User: The target is a Mor transcription activator domain-containing protein from Terrisporobacter: MEIKKEDVSAILRPMVEIVGMEDFIEIVKVYGGDTLYIPTYKSLKIQERNRKISIAYDGFNAKELSQVYELSVSQIHRIARSKI

The starting minibinder is: SPEAEETRRQLTLMFKMLVAFLIRTLRDAGADGGENAAIVERGRRAIADPNADLEDLIDISRELLEIVQKKGLPHAGLFGRVYAKLKKKADENS

Computed backbone of the complex, before any changes:
Amino acid sequence: MEIKKEDVSAILRPMVEIVGMEDFIEIVKVYGGDTLYIPTYKSLKIQERNRKISIAYDGFNAKELSQVYELSVSQIHRIARSKI
Amino acid sequence: SPEAEETRRQLTLMFKMLVAFLIRTLRDAGADGGENAAIVERGRRAIADPNADLEDLIDISRELLEIVQKKGLPHAGLFGRVYAKLKKKADENS
Repeated sequence: MEIKKEDVSAILRPMVEIVGMEDFIEIVKVYGGDTLYIPTYKSLKIQERNRKISIAYDGFNAKELSQVYELSVSQIHRIARSKI
Repeated sequence: SPEAEETRRQLTLMFKMLVAFLIRTLRDAGADGGENAAIVERGRRAIADPNADLEDLIDISRELLEIVQKKGLPHAGLFGRVYAKLKKKADENS
């Protein structure tokens, strides 16, 4: 899956809606980490990863997800419990 | 309407971001002074003003964008697309 609107902070989601994800990501790649609430590209990719983990988690597959995403089982549980 | 007022607040933030990007682009090119100093200072003040007027921010963005485009500075195409999309939304909301 690719970066989705829910991976973006609530303050910036209207910008994605208005300018489109493609132009928004271009801004992020150029100016990410600036003082104006623009996340780094890395942080958006982490949110994407965490969303994928939360979608795939079924209560029984933390070890499998741990291996796939190269995270600890403890981290998988923490991500799956965190709802945005 | 409450929805139109929320959209106006969102657009105000988004135009502040665009102004900041345009000023940064001018600064990185060494073009934020001289004949451009006045519009750059006006933009900085508007970004810092929590009560900044949306129409003023749109005007500031347009002036800065014109300079960036005329000088062929980096990301002029991106800024032009972003400005046009935000402006269209602002016009639809007014």

How does it sit?

Advisor: It presents helices 1 and 4 to a largely hydrophobic surface. Binder M14, M17 and F21 cover a patch including target M15, I18, I27 and Y31, while binder R81 and K85 pair with an acidic edge. All structures and effects on binding here are computed predictions, not measurements. This design is our initial reference.

User: What happens if the binder takes M to V at position 14 and L to N at position 78?

Advisor: A large predicted loss, with no reliable pose. In the reference, binder M14 lies against target P14, M15 and I18, and binder L78 against target D23, E26 and I27. Valine may lack the reach, and asparagine the hydrophobic surface.

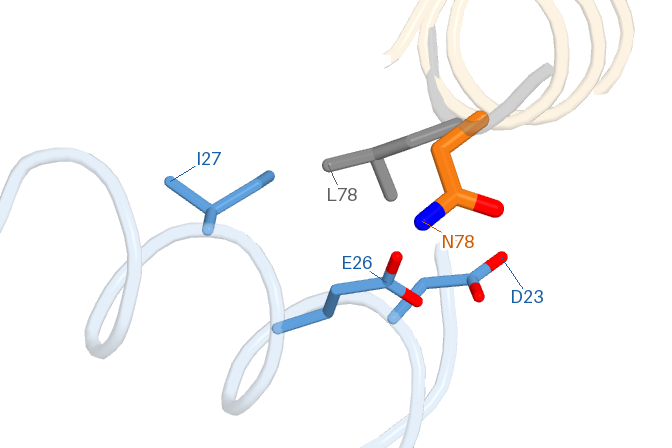
L to N at position 78, overlaid on the reference pose, with the old side chain gray, the new one orange and target D23, E26 and I27 blue. Throughout, dashed lines are the polar contacts of just the one model drawn; the text counts only contacts that most of the models share.

User: And M to Y at position 17 with L to R at position 86?

Advisor: This is expected to be a much weaker binder, and its placement is uncertain. Binder M17 normally touches target L12, M15 and I38, and binder L86 meets target I18 and V19. Those nonpolar partners probably accommodate a hydroxyl or charge poorly.

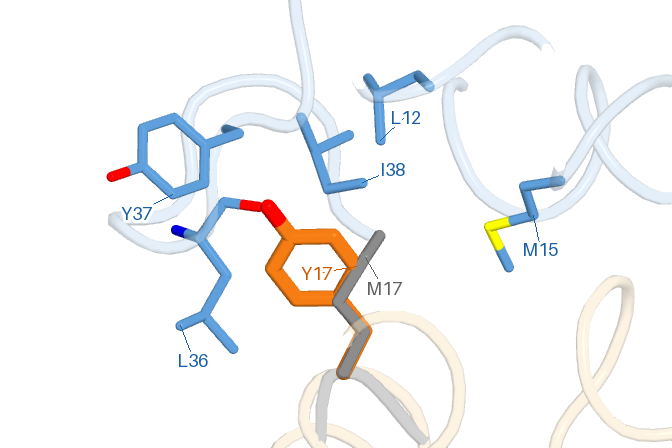
M to Y at position 17, overlaid on the reference pose near target L12, M15 and I38.

User: What about M to T at position 14 and M to I at position 17?

Advisor: The predicted effect is negative. No dependable pose emerges, but shorter, branched side chains may fit around target M15 less well than flexible methionines.

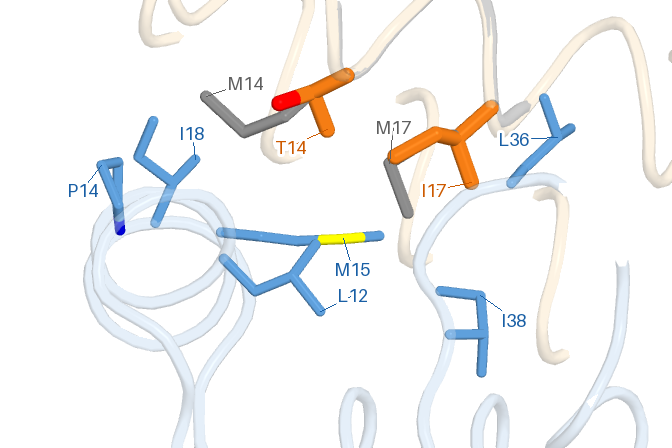
M to T at position 14 and M to I at position 17, overlaid on the reference pose around target M15.

User: Q to K at position 10, M to F at position 14 and A to P at position 76?

Advisor: A predicted loss, with the pose unresolved. Binder Q10 and M14 both touch target P14 in the reference. Binder A76 has no steady contact, but proline could distort helix 4.

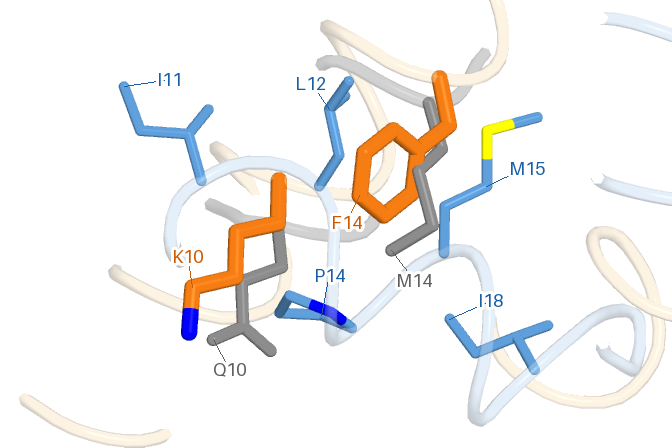
M to F at position 14 and Q to K at position 10, beside target P14, M15 and I18.

User: Q to E at position 10 and F to M at position 21?

Advisor: Predicted binding is about level, so the reference stays. Binder E10 still touches target P14, and binder M21 keeps the contacts with target I27, Y31 and I38, suggesting that a ring is unnecessary there.

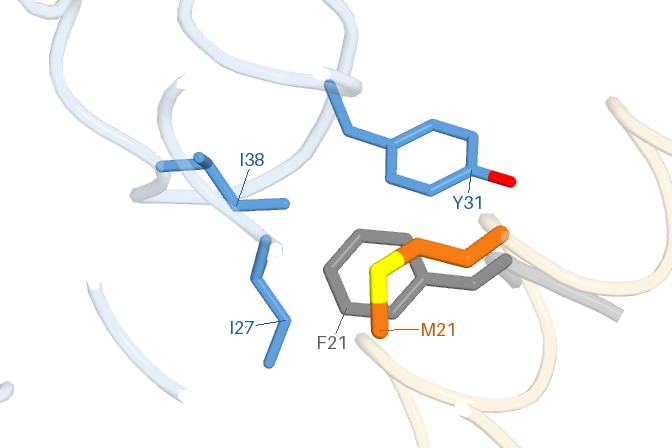
F to M at position 21, among target I27, Y31 and I38.

User: M to F at position 14 together with F to M at position 21?

Advisor: A large predicted gain makes this the new reference. Both positions keep their partners, though binder L86 loses target I18. Since methionine at 21 appears neutral in the previous design, the likelier contributor is binder F14, whose ring may cover target P14, M15 and I18 more fully. The earlier loss with F14 would then reflect its accompanying mutations.

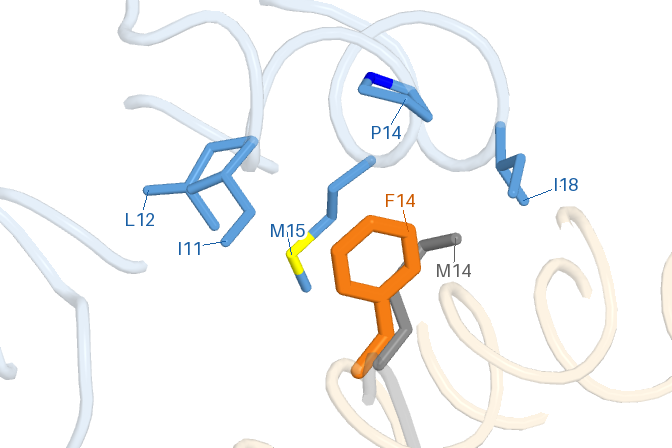
M to F at position 14, against target P14, M15 and I18.

User: From there, L to W at position 11, M to L at position 21 and R to K at position 81?

Advisor: The predicted effect is strongly negative. Binder W11 makes firmer contact with target I18, but binder K85 loses that partner. Binder L21 also misses target I38, and binder K81 pairs with target D23 but no longer E26. Reach may matter at both 21 and 81.

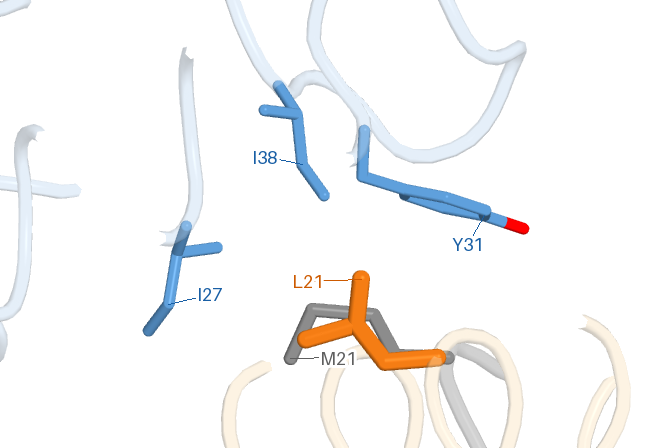
M to L at position 21, with target I27, Y31 and I38.

User: R to E at position 24, L to V at position 78 and K to Y at position 85?

Advisor: Expect a much weaker binder, without a trustworthy pose. In the reference, binder K85 hydrogen-bonds to the target V19 backbone and forms a salt bridge with target D23, which tyrosine cannot replace. Binder E24 also reverses a charge near target D34, while V78 shortens a packing side chain.

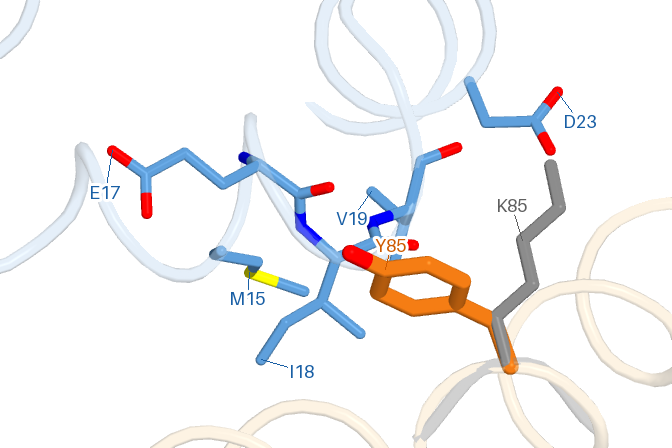
K to Y at position 85, overlaid on the reference pose near target I18, V19 and D23.

User: K to L at position 16, G to A at position 43 and F to L at position 79?

Advisor: This is expected to be a stronger binder, and all three mutations join the reference. Binder L79 retains target Y31, binder L16 only grazes target Y37, and binder A43 may stabilize helix 2 without steady target contact. Binder M17, V82 and L86 gain target Y37, I27 and I18 respectively, though no single mutation can be credited.

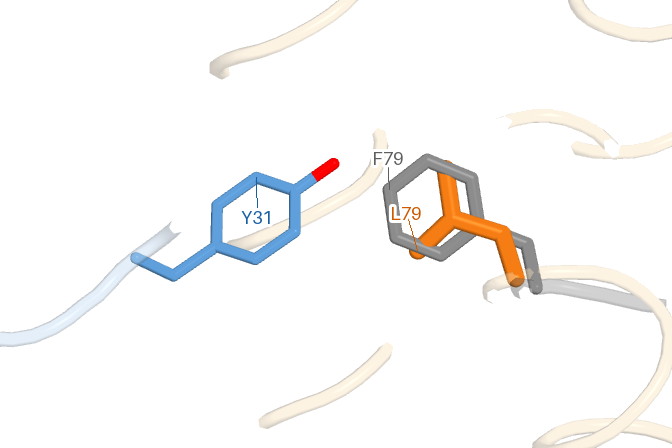
F to L at position 79, beside target Y31.

User: F to H at position 14 and T to K at position 25?

Advisor: The predicted loss is large, and the pose uncertain. Histidine is more polar than binder F14, which probably suits target M15 and I18 poorly. Lysine replaces binder T25, a hydrogen-bond partner of target Y31.

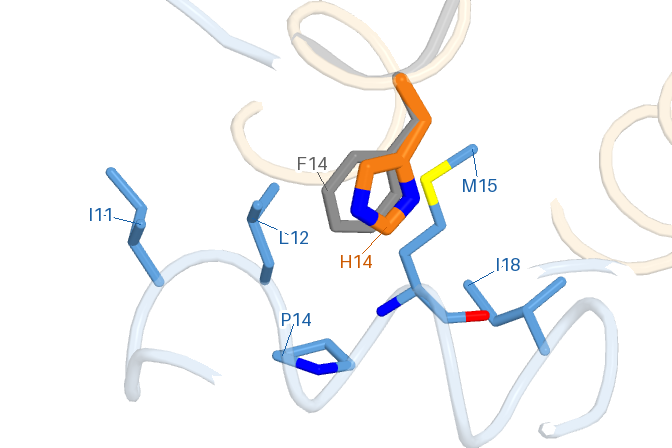
F to H at position 14, overlaid on the reference pose near target P14, M15 and I18.

User: F to R at position 14 and K to F at position 89?

Advisor: The predicted effect is sharply negative. Binder R14 hydrogen-bonds to the target I11 backbone and keeps target M15, but gives up P14 and I18. Binder F89 retains target I18, while binder L86 loses target V19. The new bond apparently cannot repay the lost packing.

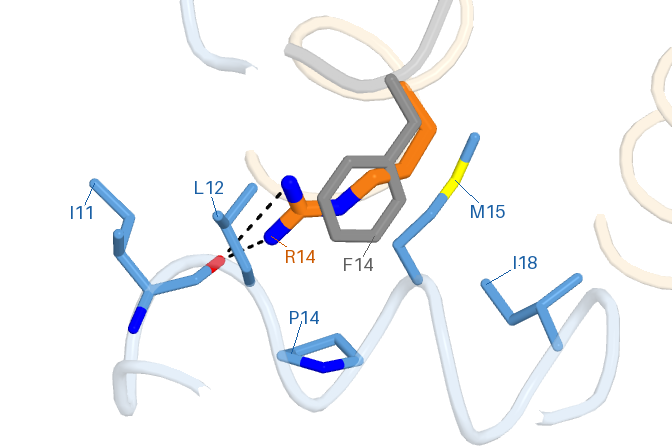
F to R at position 14, with target I11, P14, M15 and I18.

User: L to M at position 13, L to H at position 78 and K to E at position 89?

Advisor: A large predicted loss, leaving no clear placement. In the reference, binder L13, L78 and K89 touch target Y37, I27 and I18 respectively. Histidine and glutamate may be poor partners for those isoleucines.

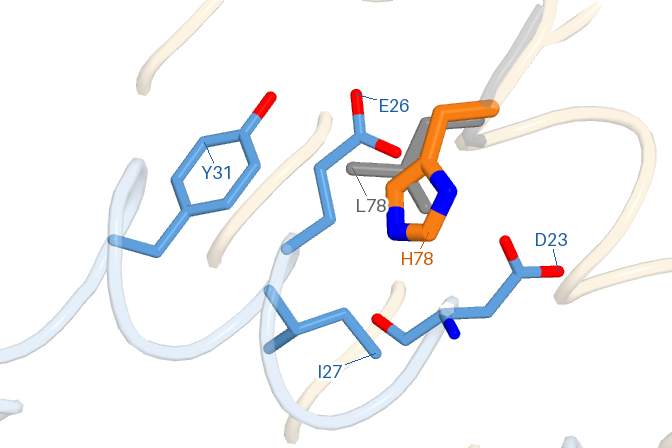
L to H at position 78, overlaid on the reference pose near target D23, E26 and I27.

User: L to W at position 78, V to L at position 82 and K to Y at position 85?

Advisor: This design is expected to be a far weaker binder. Its pose is unreliable, but enlarging binder L78 and V82 could crowd their shared partner, target I27. Tyrosine also removes a charge facing target D23.

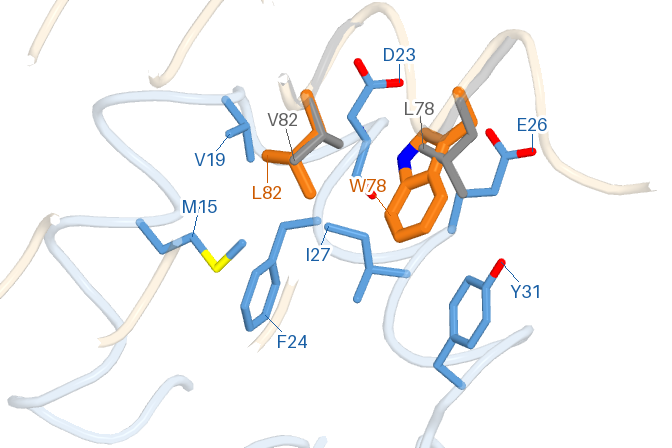
L to W at position 78 and V to L at position 82, overlaid on the reference pose around target I27.

User: M to F at position 17, L to R at position 78 and L to M at position 79?

Advisor: A steep predicted loss. Binder F17 trades target Y37 for L36 and I38, and binder M79 only brushes target Y31. Binder R78 leaves target I27 and takes over the target D23 salt bridge from binder K85. Binder L13 and M21 also lose contacts, so the cost may be distributed.

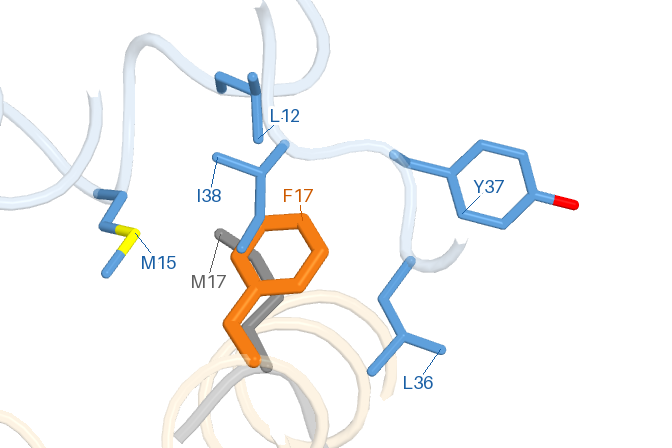
M to F at position 17, among target L12, M15, L36, Y37 and I38.

User: F to E at position 14, H to F at position 75 and K to R at position 85?

Advisor: The predicted effect is very negative, with no settled pose. Glutamate probably mismatches the nonpolar patch beneath binder F14. Its effect cannot be separated from replacing binder H75, beside target V30, or binder K85, beside target D23.

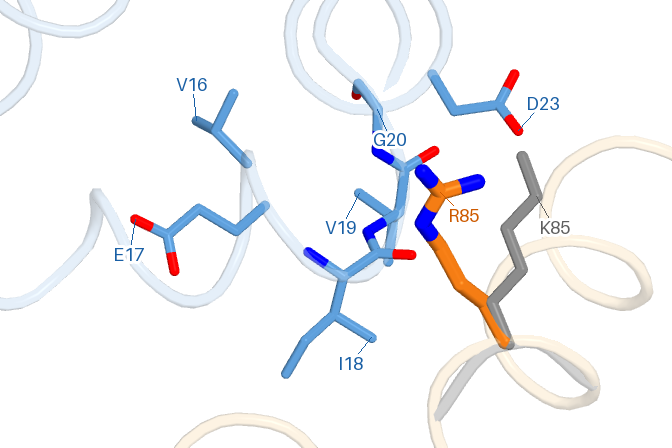
K to R at position 85, overlaid on the reference pose near target I18, V19 and D23.

User: R to A at position 24 and L to V at position 79?

Advisor: Predicted binding is essentially unchanged, and the reference stands. Both smaller side chains still touch target Y31, so bulk seems dispensable here, even though binder M17 loses target M15 and binder L86 loses target V19.

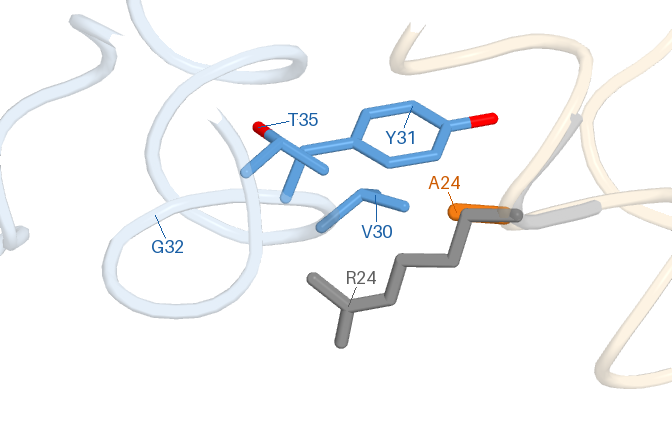
R to A at position 24, near target V30 and Y31.

User: L to V at position 13 and L to R at position 78?

Advisor: A much weaker binder is expected. Binder V13 loses target Y37. Binder R78 keeps its packing and pairs with target D23, but binder K85 again loses that salt bridge, suggesting competition. Binder V82 gains target V19, apparently without compensating.

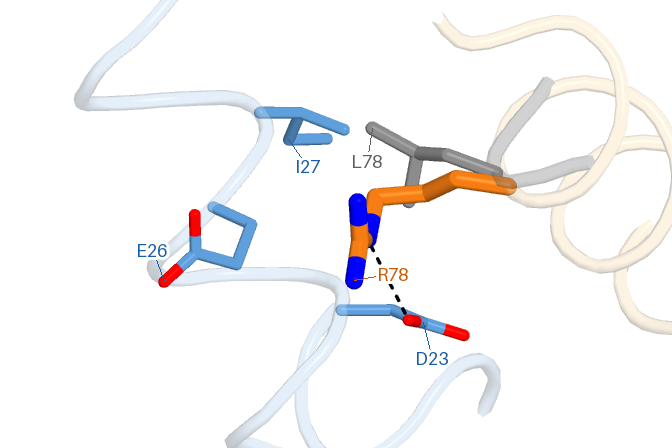
L to R at position 78, with the reference overlaid on the new pose beside target D23, E26 and I27.

User: Which design comes out best?

Advisor: The current reference, a large predicted gain over the start, carrying F14, L16, M21, A43 and L79: SPEAEETRRQLTLFFLMLVAMLIRTLRDAGADGGENAAIVERARRAIADPNADLEDLIDISRELLEIVQKKGLPHAGLLGRVYAKLKKKADENS

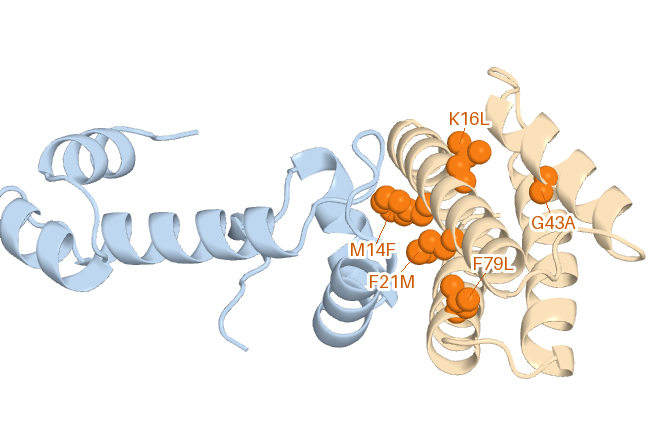
The final complex, with the target pale blue, the binder pale orange and side chains differing from the start as orange spheres.

User: What does this target want from a binder?

Advisor: The predictions favor a hydrophobic center: phenylalanine at binder position 14 over target P14, M15 and I18, flexible methionines at 17 and 21, and leucines at 13, 78 and 86. Around it, they favor keeping binder T25 bonded to target Y31, binder R81 paired with target D23 and E26, and binder K85 with target D23. Binder positions 24 and 79 tolerate smaller side chains.

Designs with polar or charged residues at 14, or smaller, bulkier or polar replacements at 78, fare poorly, as do those replacing K85. Because the mutations come in combinations, these individual preferences remain inferences.